A binder for this SnoaL-like domain-containing protein has to satisfy mixed chemistry. The site combines aromatic and aliphatic side chains, which are best shielded from water, with acidic loops and arginines, which are costly to bury without a polar partner. All structures and binding effects described here were computed, and none were measured.

Target sequence: MTRPDLRQRTRAYYHAIDGDDYDQLASLLAPSFVHDRPDQTIEGRDRFVQFMREERPQTDTTHPLDGLYCRQKDSAGESTDGDDTTTAEVVARGRLLDTDGECIVGFVDVFTFAGDDIERIETYTR

Starting binder, the first parent: MPKLSFKEFIRALENAKTGEELIAIYESQAKYLPVDSLTEEQKRRLREDKAYLPVVILGFKAQALG

Predicted structure:
């Protein structure tokens, strides 16, 4: 089985949100997913998907990315270690735009993966 | 004050000159928009510190994030 590129999974996360594809969104997240964001911490994949579908003050938005960076954490040795990909981080820097293309807020999202699933996002805004 | 969209709400908050103006805008719209409530501590800080206004506005904006 070929392991997908975590940068591609990160782009898929925003594509799912921007296209209102909440089934796809759920498929990218670990069941125990946690979103640490400036306004609150959302615990659990199902709670997060509900929030994204039903509770945002504006949902007709897009998340264009201005940068996407991948970092793997060091492990003991650099050979085949089954844990290398579980410590990988992807950082997405972008903007939340309204339908007129005006920026609502800028963001940096730090994605922590458990295997191929998004386990945690930490969101920073400006 | 008429009912505002979220965009219009944020624009109005950004134009507020004082914490009292910001609070008044929030209170006029809170029943129409799914935004978090301002706490009494936040309102107190808004009245006392102009530098807190952008912090509160950013908090409302962040609620729209994915």
């Amino acid at each position: 089985m070929t392991r997908p590129d975590l940068r591609q999974r990160t782009r898929a996360y925003y594509h799912a949100i921007d296209g209102d594809d909440y089934d796809q969104l759920a498929s990218l997240l670990a069941p125990s997913f946690v979103h640490d964001r400036p306004d609150q911490t959302i615990e659990g994949r199902d709670r997060f998907v509900q929030f994204m579908r039903e509770e945002r003050p504006q949902t007709d938005t897009t998340h264009p990315l201005d940068g996407l960076y991948c970092r793997q954490k060091d492990s003991a040795g650099e050979s085949t270690d089954g844990d290398d990909t579980t410590t990988a981080e992807v950082v997405a820097r972008g903007r939340l735009l309204d339908t007129d293309g005006e920026c609502i807020v800028g963001f940096v999202d730090v994605f922590t993966f458990a295997g191929d699933d998004i386990e945690r996002i930490e969101t920073y805004t400006r | 004050m008429p009912k505002l969209s979220f965009k219009e709400f944020i624009r109005a908050l950004e134009n507020a000159k004082t914490g009292e103006e910001l609070i008044a805008i929030y209170e006029s719209q809170a029943k129409y928009l799914p935004v978090d409530s301002l706490t009494e501590e936040q309102k107190r800080r808004l009245r006392e510190d102009k530098a807190y206004l952008p912090v509160v506005i950013l908090g409302f904006k962040a609620q729209a994030l994915g």

Each design edited the parent, meaning the best binder so far. Edited residues are always the binder's, and the residues they touch are the target's.

## Design 1: Lys7 to Arg, Leu65 to Val

Lys7 formed salt bridges with Asp98, Asp100 and Glu102. Leu65 packed against Leu96, Val105 and Phe107, and its backbone hydrogen-bonded to Arg37. The design underperformed in silico. Arg7 stayed paired only with Asp98, and Val65 kept the packing but lost the hydrogen bond. Either loss could have mattered.

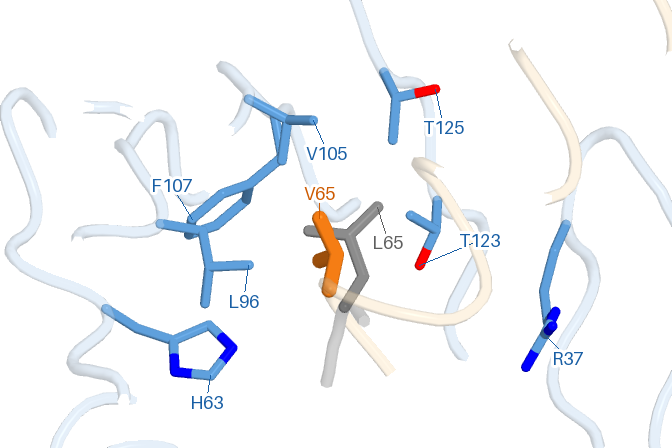
Leu65 to Val near Arg37, Leu96 and Phe107, with the old side chain gray, the new one orange and target residues blue. The close-ups each come from a single predicted structure, whose polar contacts are dashed; the text counts only contacts that most of the models share.

## Design 2: Arg11 to Glu, Leu58 to Gly

Arg11 grazed Glu102, while Leu58 rested on Thr125 and Arg126. These edits were predicted to weaken binding. Glu11 put a negative charge beside Glu102, and Gly58 hardly reached Thr125, suggesting both repulsion and lost packing.

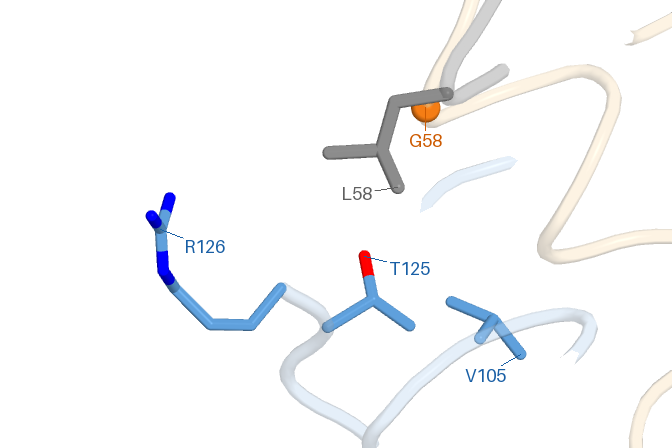
Leu58 to Gly beside Val105, Thr125 and Arg126.

## Design 3: Gln63 to Ala, Leu65 to His

Gln63 lay against Asp39 and Pro57, and Leu65 occupied the hydrophobic patch around Leu96. By the model, this design was less likely to bind. Ala63 retained only Pro57. His65 hydrogen-bonded to the target's His63 and Asp109 but left Leu96 and Val105, and backbone bonds to Arg37 and Tyr13 disappeared. The new polar contacts apparently could not compensate.

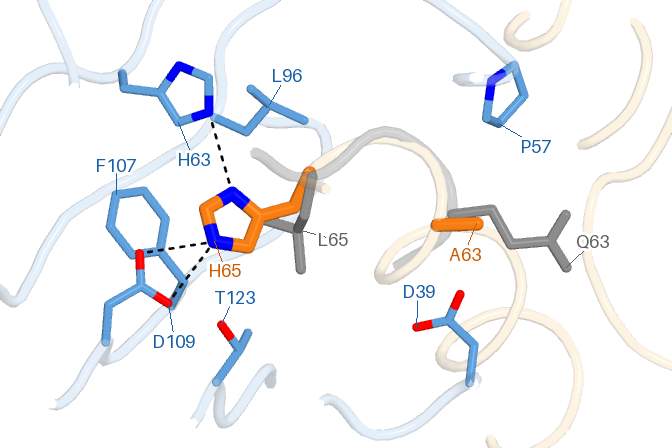
Gln63 to Ala and Leu65 to His, with Pro57, Phe107 and Asp109.

## Design 4: Phe6 to Tyr, Asp36 to Glu

Phe6 packed on Pro57 and Gln58, and Asp36 sat near the like-charged Asp39. The pair underperformed in silico. Tyr6 added Ile104 and Glu36 escaped the repulsion, though the binder's Lys61 lost Val105. These contacts offer no clear explanation.

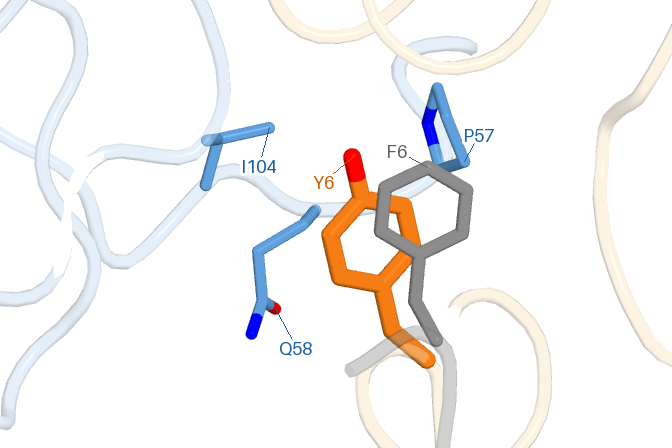
Phe6 to Tyr beside Pro57, Gln58 and Ile104.

## Design 5: Ala64 to Leu, Leu65 to Val

Ala64 brushed Arg37, Leu96 and the Arg56 to Gln58 loop, next to the well-packed Leu65. Predicted binding weakened. Leu64 reached Pro57, Gln58 and Ile104, but Val65 shifted to Thr123 and Thr125, perhaps pushed off its hydrophobic patch by the larger neighbor.

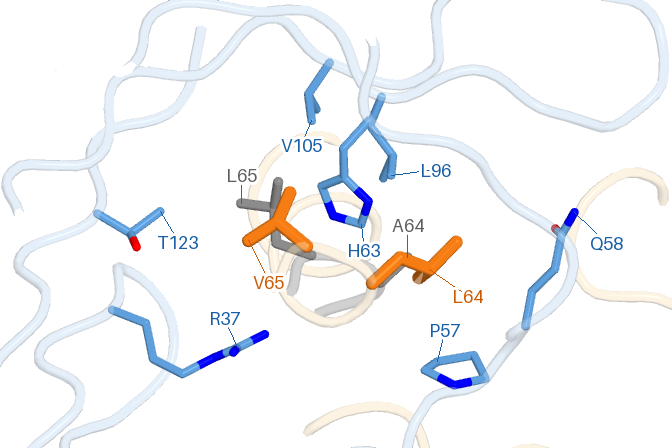
Ala64 to Leu and Leu65 to Val, with Pro57, Leu96 and Thr123.

## Design 6: Pro34 to Thr, Ala64 to Val

Pro34 leaned on Pro57, while Ala64 made only glancing contacts. The model rated this design far less likely to bind and could not place it reliably. Losing proline's rigidity or crowding position 64 might be responsible.

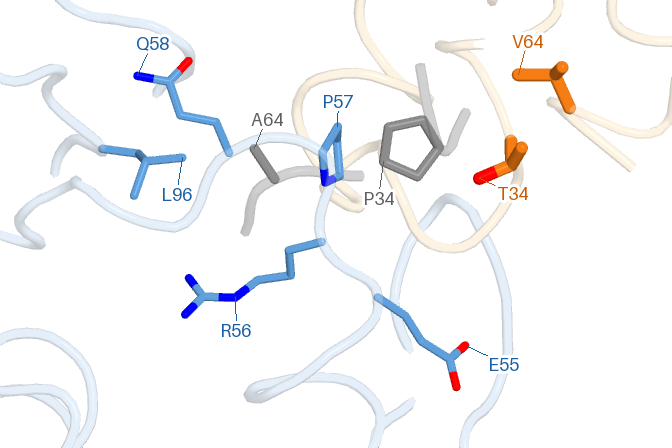
Pro34 to Thr and Ala64 to Val, overlaid on the parent's pose near Pro57 and Leu96.

## Design 7: Phe6 to Met, Leu58 to Tyr

Phe6 covered Pro57 and Gln58, and Leu58 met Thr125 and Arg126. The design underperformed by a wide margin in silico. No dependable binding geometry emerged, so contacts cannot say whether flexible methionine or bulky tyrosine was the problem.

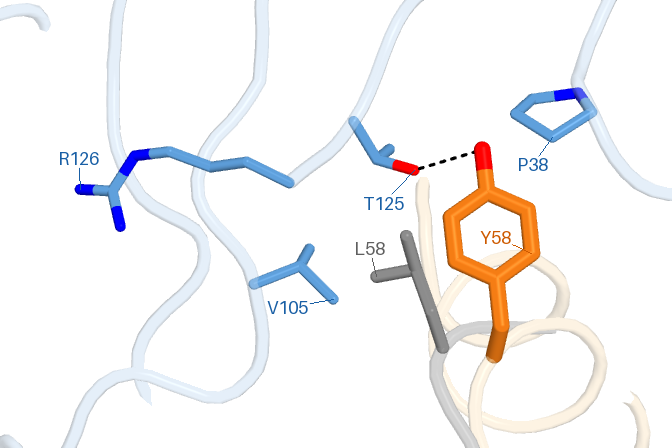
Leu58 to Tyr near Pro38, Thr125 and Arg126.

## Design 8: Lys7 to Leu, Leu65 to Arg

Lys7 faced the acidic loop around Asp100, and Leu65 the hydrophobic patch. These edits were predicted to weaken binding sharply, leaving the complex uncertain. Removing a charge from among acids while adding one among nonpolar groups plausibly hurt at both places.

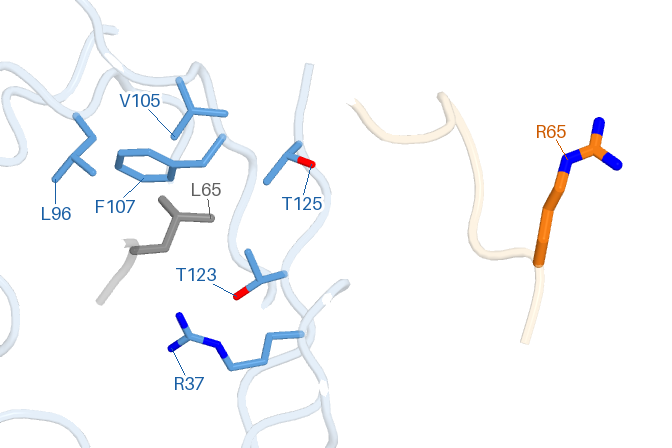
Leu65 to Arg, overlaid on the parent's pose near Leu96, Val105 and Phe107.

## Design 9: Asp36 to Ile, Ser37 to Pro

Asp36 lay close to Asp39, while Ser37 had no lasting target contact. This design outperformed in silico and became the parent. Ile36 packed against Asp39 and Gln40, probably turning repulsion into useful contact. Pro37 stayed off the target but may have stiffened the binder's loop.

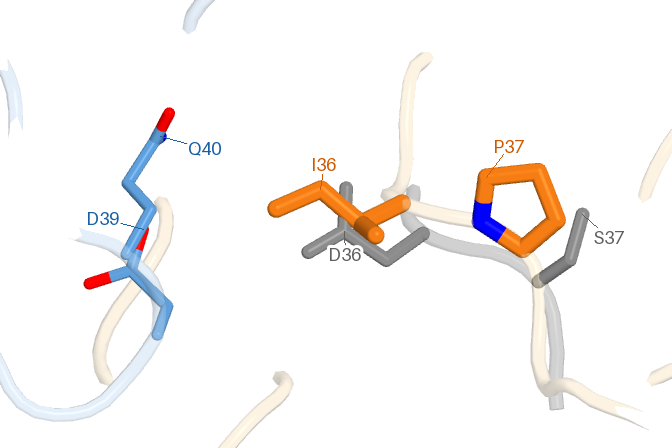
Asp36 to Ile and Ser37 to Pro, with Asp39 and Gln40.

## Design 10: Phe6 to Leu, Ala62 to Tyr

Phe6 sat on Pro57 and Gln58. Ala62 touched Pro38 and bonded to Arg37 through its backbone. Binding became far less likely, by the model, with no trustworthy arrangement to inspect. Tyrosine may have been too large, or leucine a poor substitute for the ring.

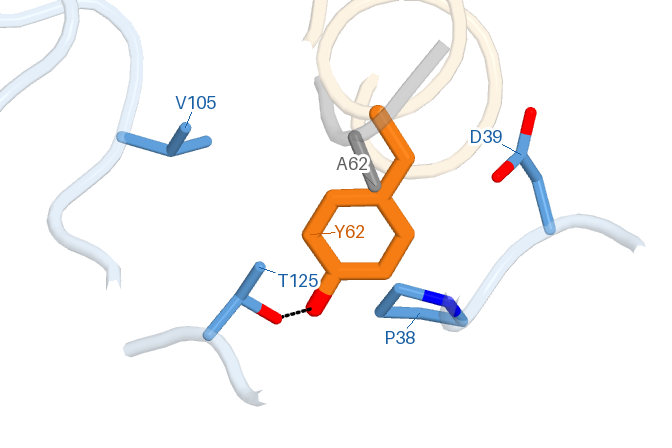
Ala62 to Tyr near Pro38, Asp39 and Thr125.

## Design 11: Lys7 to Ala, Ala64 to Val

Lys7 paired with the acidic loop, and in this parent Ala64's backbone hydrogen-bonded to Arg56. Predicted binding weakened greatly. Ala7 could form no salt bridges, and Val64 traded its hydrogen bond for packing on Gln58 and Leu96. The binder's Arg11 also lost a salt bridge to Glu102, and Ile36 its packing, suggesting widespread disruption.

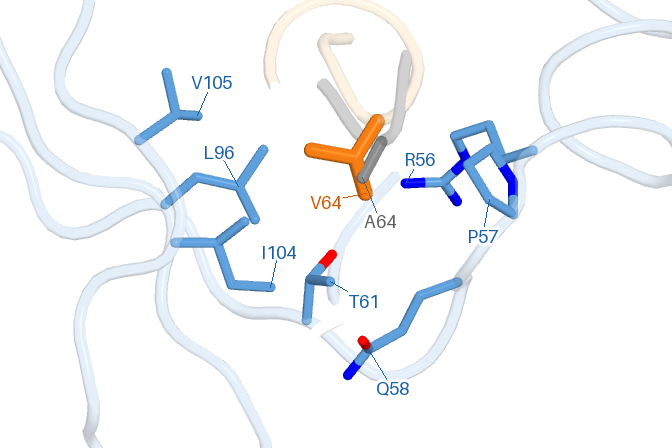
Ala64 to Val among Arg56, Gln58 and Leu96.

## Design 12: Lys7 to Tyr, Gln63 to Tyr

Lys7 engaged Asp98, Asp100 and Glu102, while Gln63 touched Asp39 and Pro57. The design fell far short of the parent in silico. Tyr63 kept those contacts and added a backbone bond to Arg37. Tyr7 packed along Glu102 to Ile104, but the salt bridges and Ile36's packing vanished, probably outweighing the gains.

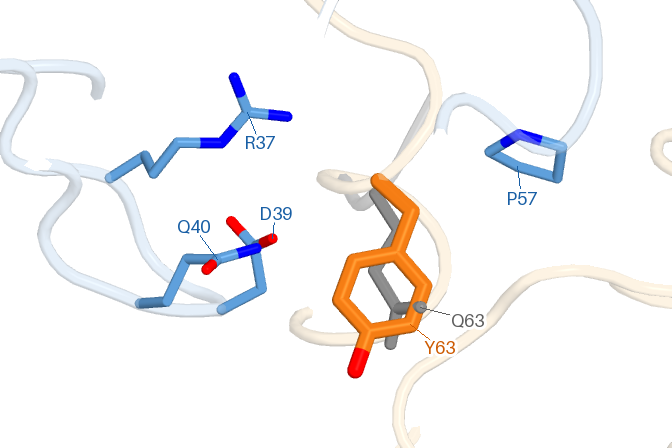
Gln63 to Tyr beside Arg37, Asp39 and Pro57.

## Design 13: Lys7 to Ile, Leu58 to Phe

Lys7 countered the acidic loop's charge, and Leu58 contacted Thr125 and Arg126. The model found this design less likely to bind. Ile7 touched only Ile104, while Phe58 exchanged Thr125 for Val105. Again, extra nonpolar contact seemed a poor replacement for charge pairing.

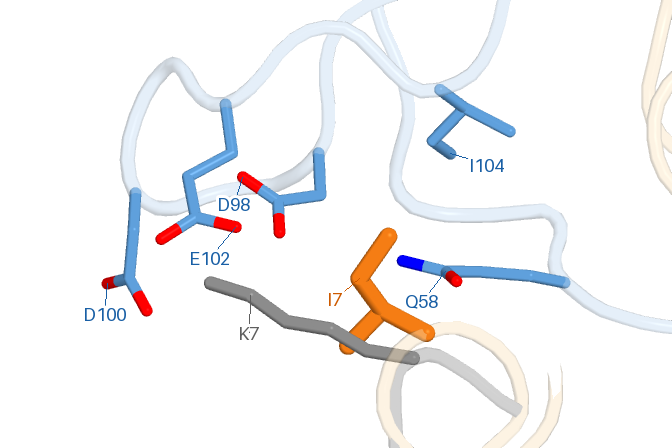
Lys7 to Ile near Asp98, Asp100, Glu102 and Ile104.

## Design 14: Phe60 to Leu, Ala62 to Glu

Phe60 made no persistent target contact, and Ala62 met Arg37 and Pro38. The edits were predicted to strengthen binding, and both were carried forward. Leu60 remained off the interface. Glu62 kept alanine's contacts, added Asp39 and hydrogen-bonded to Thr125. That bond may explain the gain, which came despite the binder's Leu58 losing its packing.

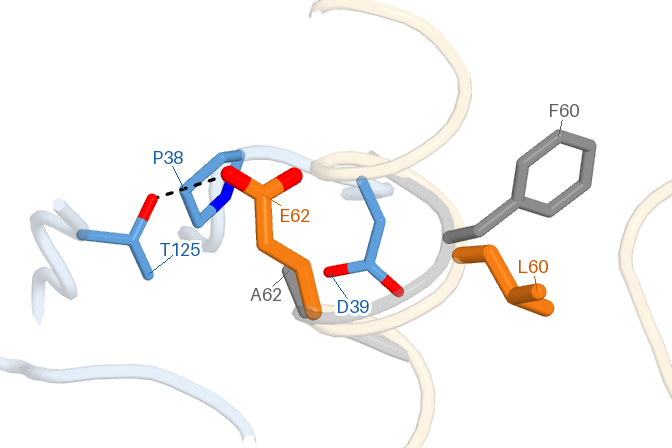
Phe60 to Leu and Ala62 to Glu, with Pro38, Asp39 and Thr125.

## Design 15: Ala64 to Tyr, Gly66 to Leu

Ala64 lightly touched its surroundings, and the terminal Gly66 made backbone hydrogen bonds to the target's Tyr13 and His63. This design was far less likely to bind, by the model, and its placement was unresolved. The binder's tip probably lacked room for so much bulk.

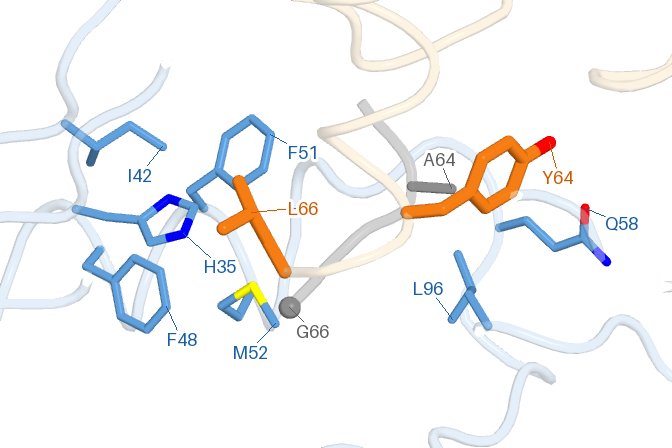
Ala64 to Tyr and Gly66 to Leu, near Phe51, Met52 and Leu96.

## Design 16: Gly59 to Glu, Glu62 to Thr

Gly59 skimmed Asp39, while Glu62 contacted Arg37, Pro38, Asp39 and Thr125. The design outperformed in silico, becoming the parent. Glu59 hardly engaged the target, and Thr62 preserved glutamate's contacts, including the Thr125 hydrogen bond. The binder's Leu58 and Lys61 regained packing, although Leu65 lost Val105. Compact, neutral threonine may fit better beside Asp39, and replacing glycine may have steadied the helix.

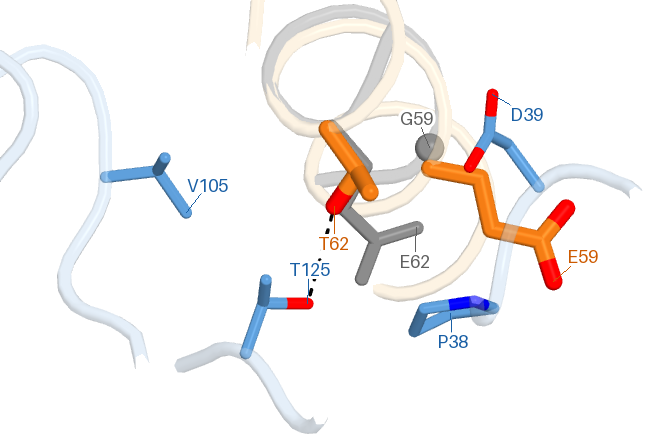
Gly59 to Glu and Glu62 to Thr, with Pro38, Asp39 and Thr125.

## Design 17: Ile36 to Leu, Gln63 to His

Ile36 packed on Asp39 and Gln40, and Gln63 on Asp39 and Pro57. Predicted binding dropped steeply. Leu36 only grazed its partners. The binder's His63 gained Arg37, Phe51 and Glu55 but left Asp39, and Ala64 lost its Arg56 bond. A looser hold around Asp39 may have been the cost.

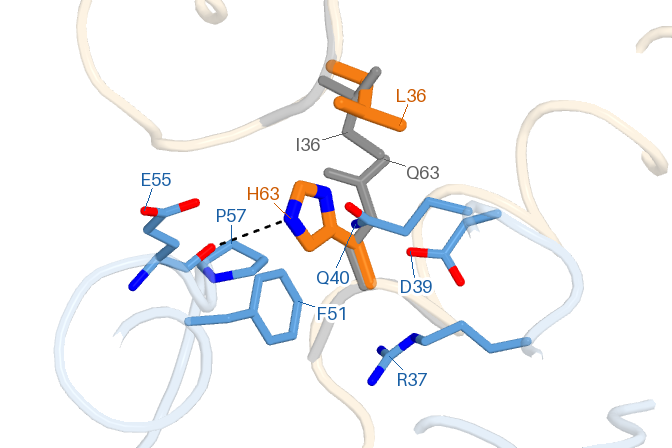
Ile36 to Leu and Gln63 to His, with Asp39, Gln40 and Phe51.

## What this target wants

Design 16 was the best overall, far outperforming the start in silico with a confidently modelled interface. It carried Ile36, Pro37, Glu59, Leu60 and Thr62.

Final sequence: MPKLSFKEFIRALENAKTGEELIAIYESQAKYLPVIPLTEEQKRRLREDKAYLPVVILELKTQALG

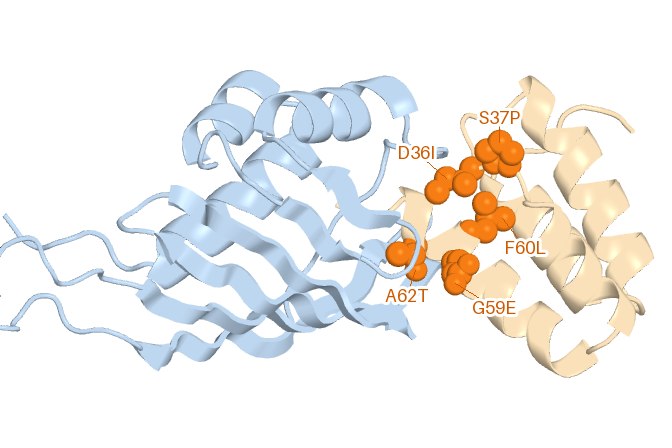
The final complex, with the target pale blue, the binder pale orange and changed side chains as orange spheres.

Because edits came in pairs, individual preferences remain inferences. The predictions favor lysine at binder position 7, facing the target's Asp98, Asp100 and Glu102, and Phe6 and Pro34 against the target's Pro57. Near the target's Asp39, they favor isoleucine at binder position 36 and glutamine at 63. Position 62 appears to suit a compact hydrogen-bonding side chain that reaches the target's Thr125, with the binder's Leu58 packing nearby.

At the binder's tip, the predictions favor Leu65 on the hydrophobic patch, flanked by small Ala64 and Gly66, with backbone hydrogen bonds to the target's Arg37, Arg56, Tyr13 and His63. They argue against removing the charge at position 7, placing acids at 11 or 36, making position 65 polar or smaller, and adding bulk at 64 or 66.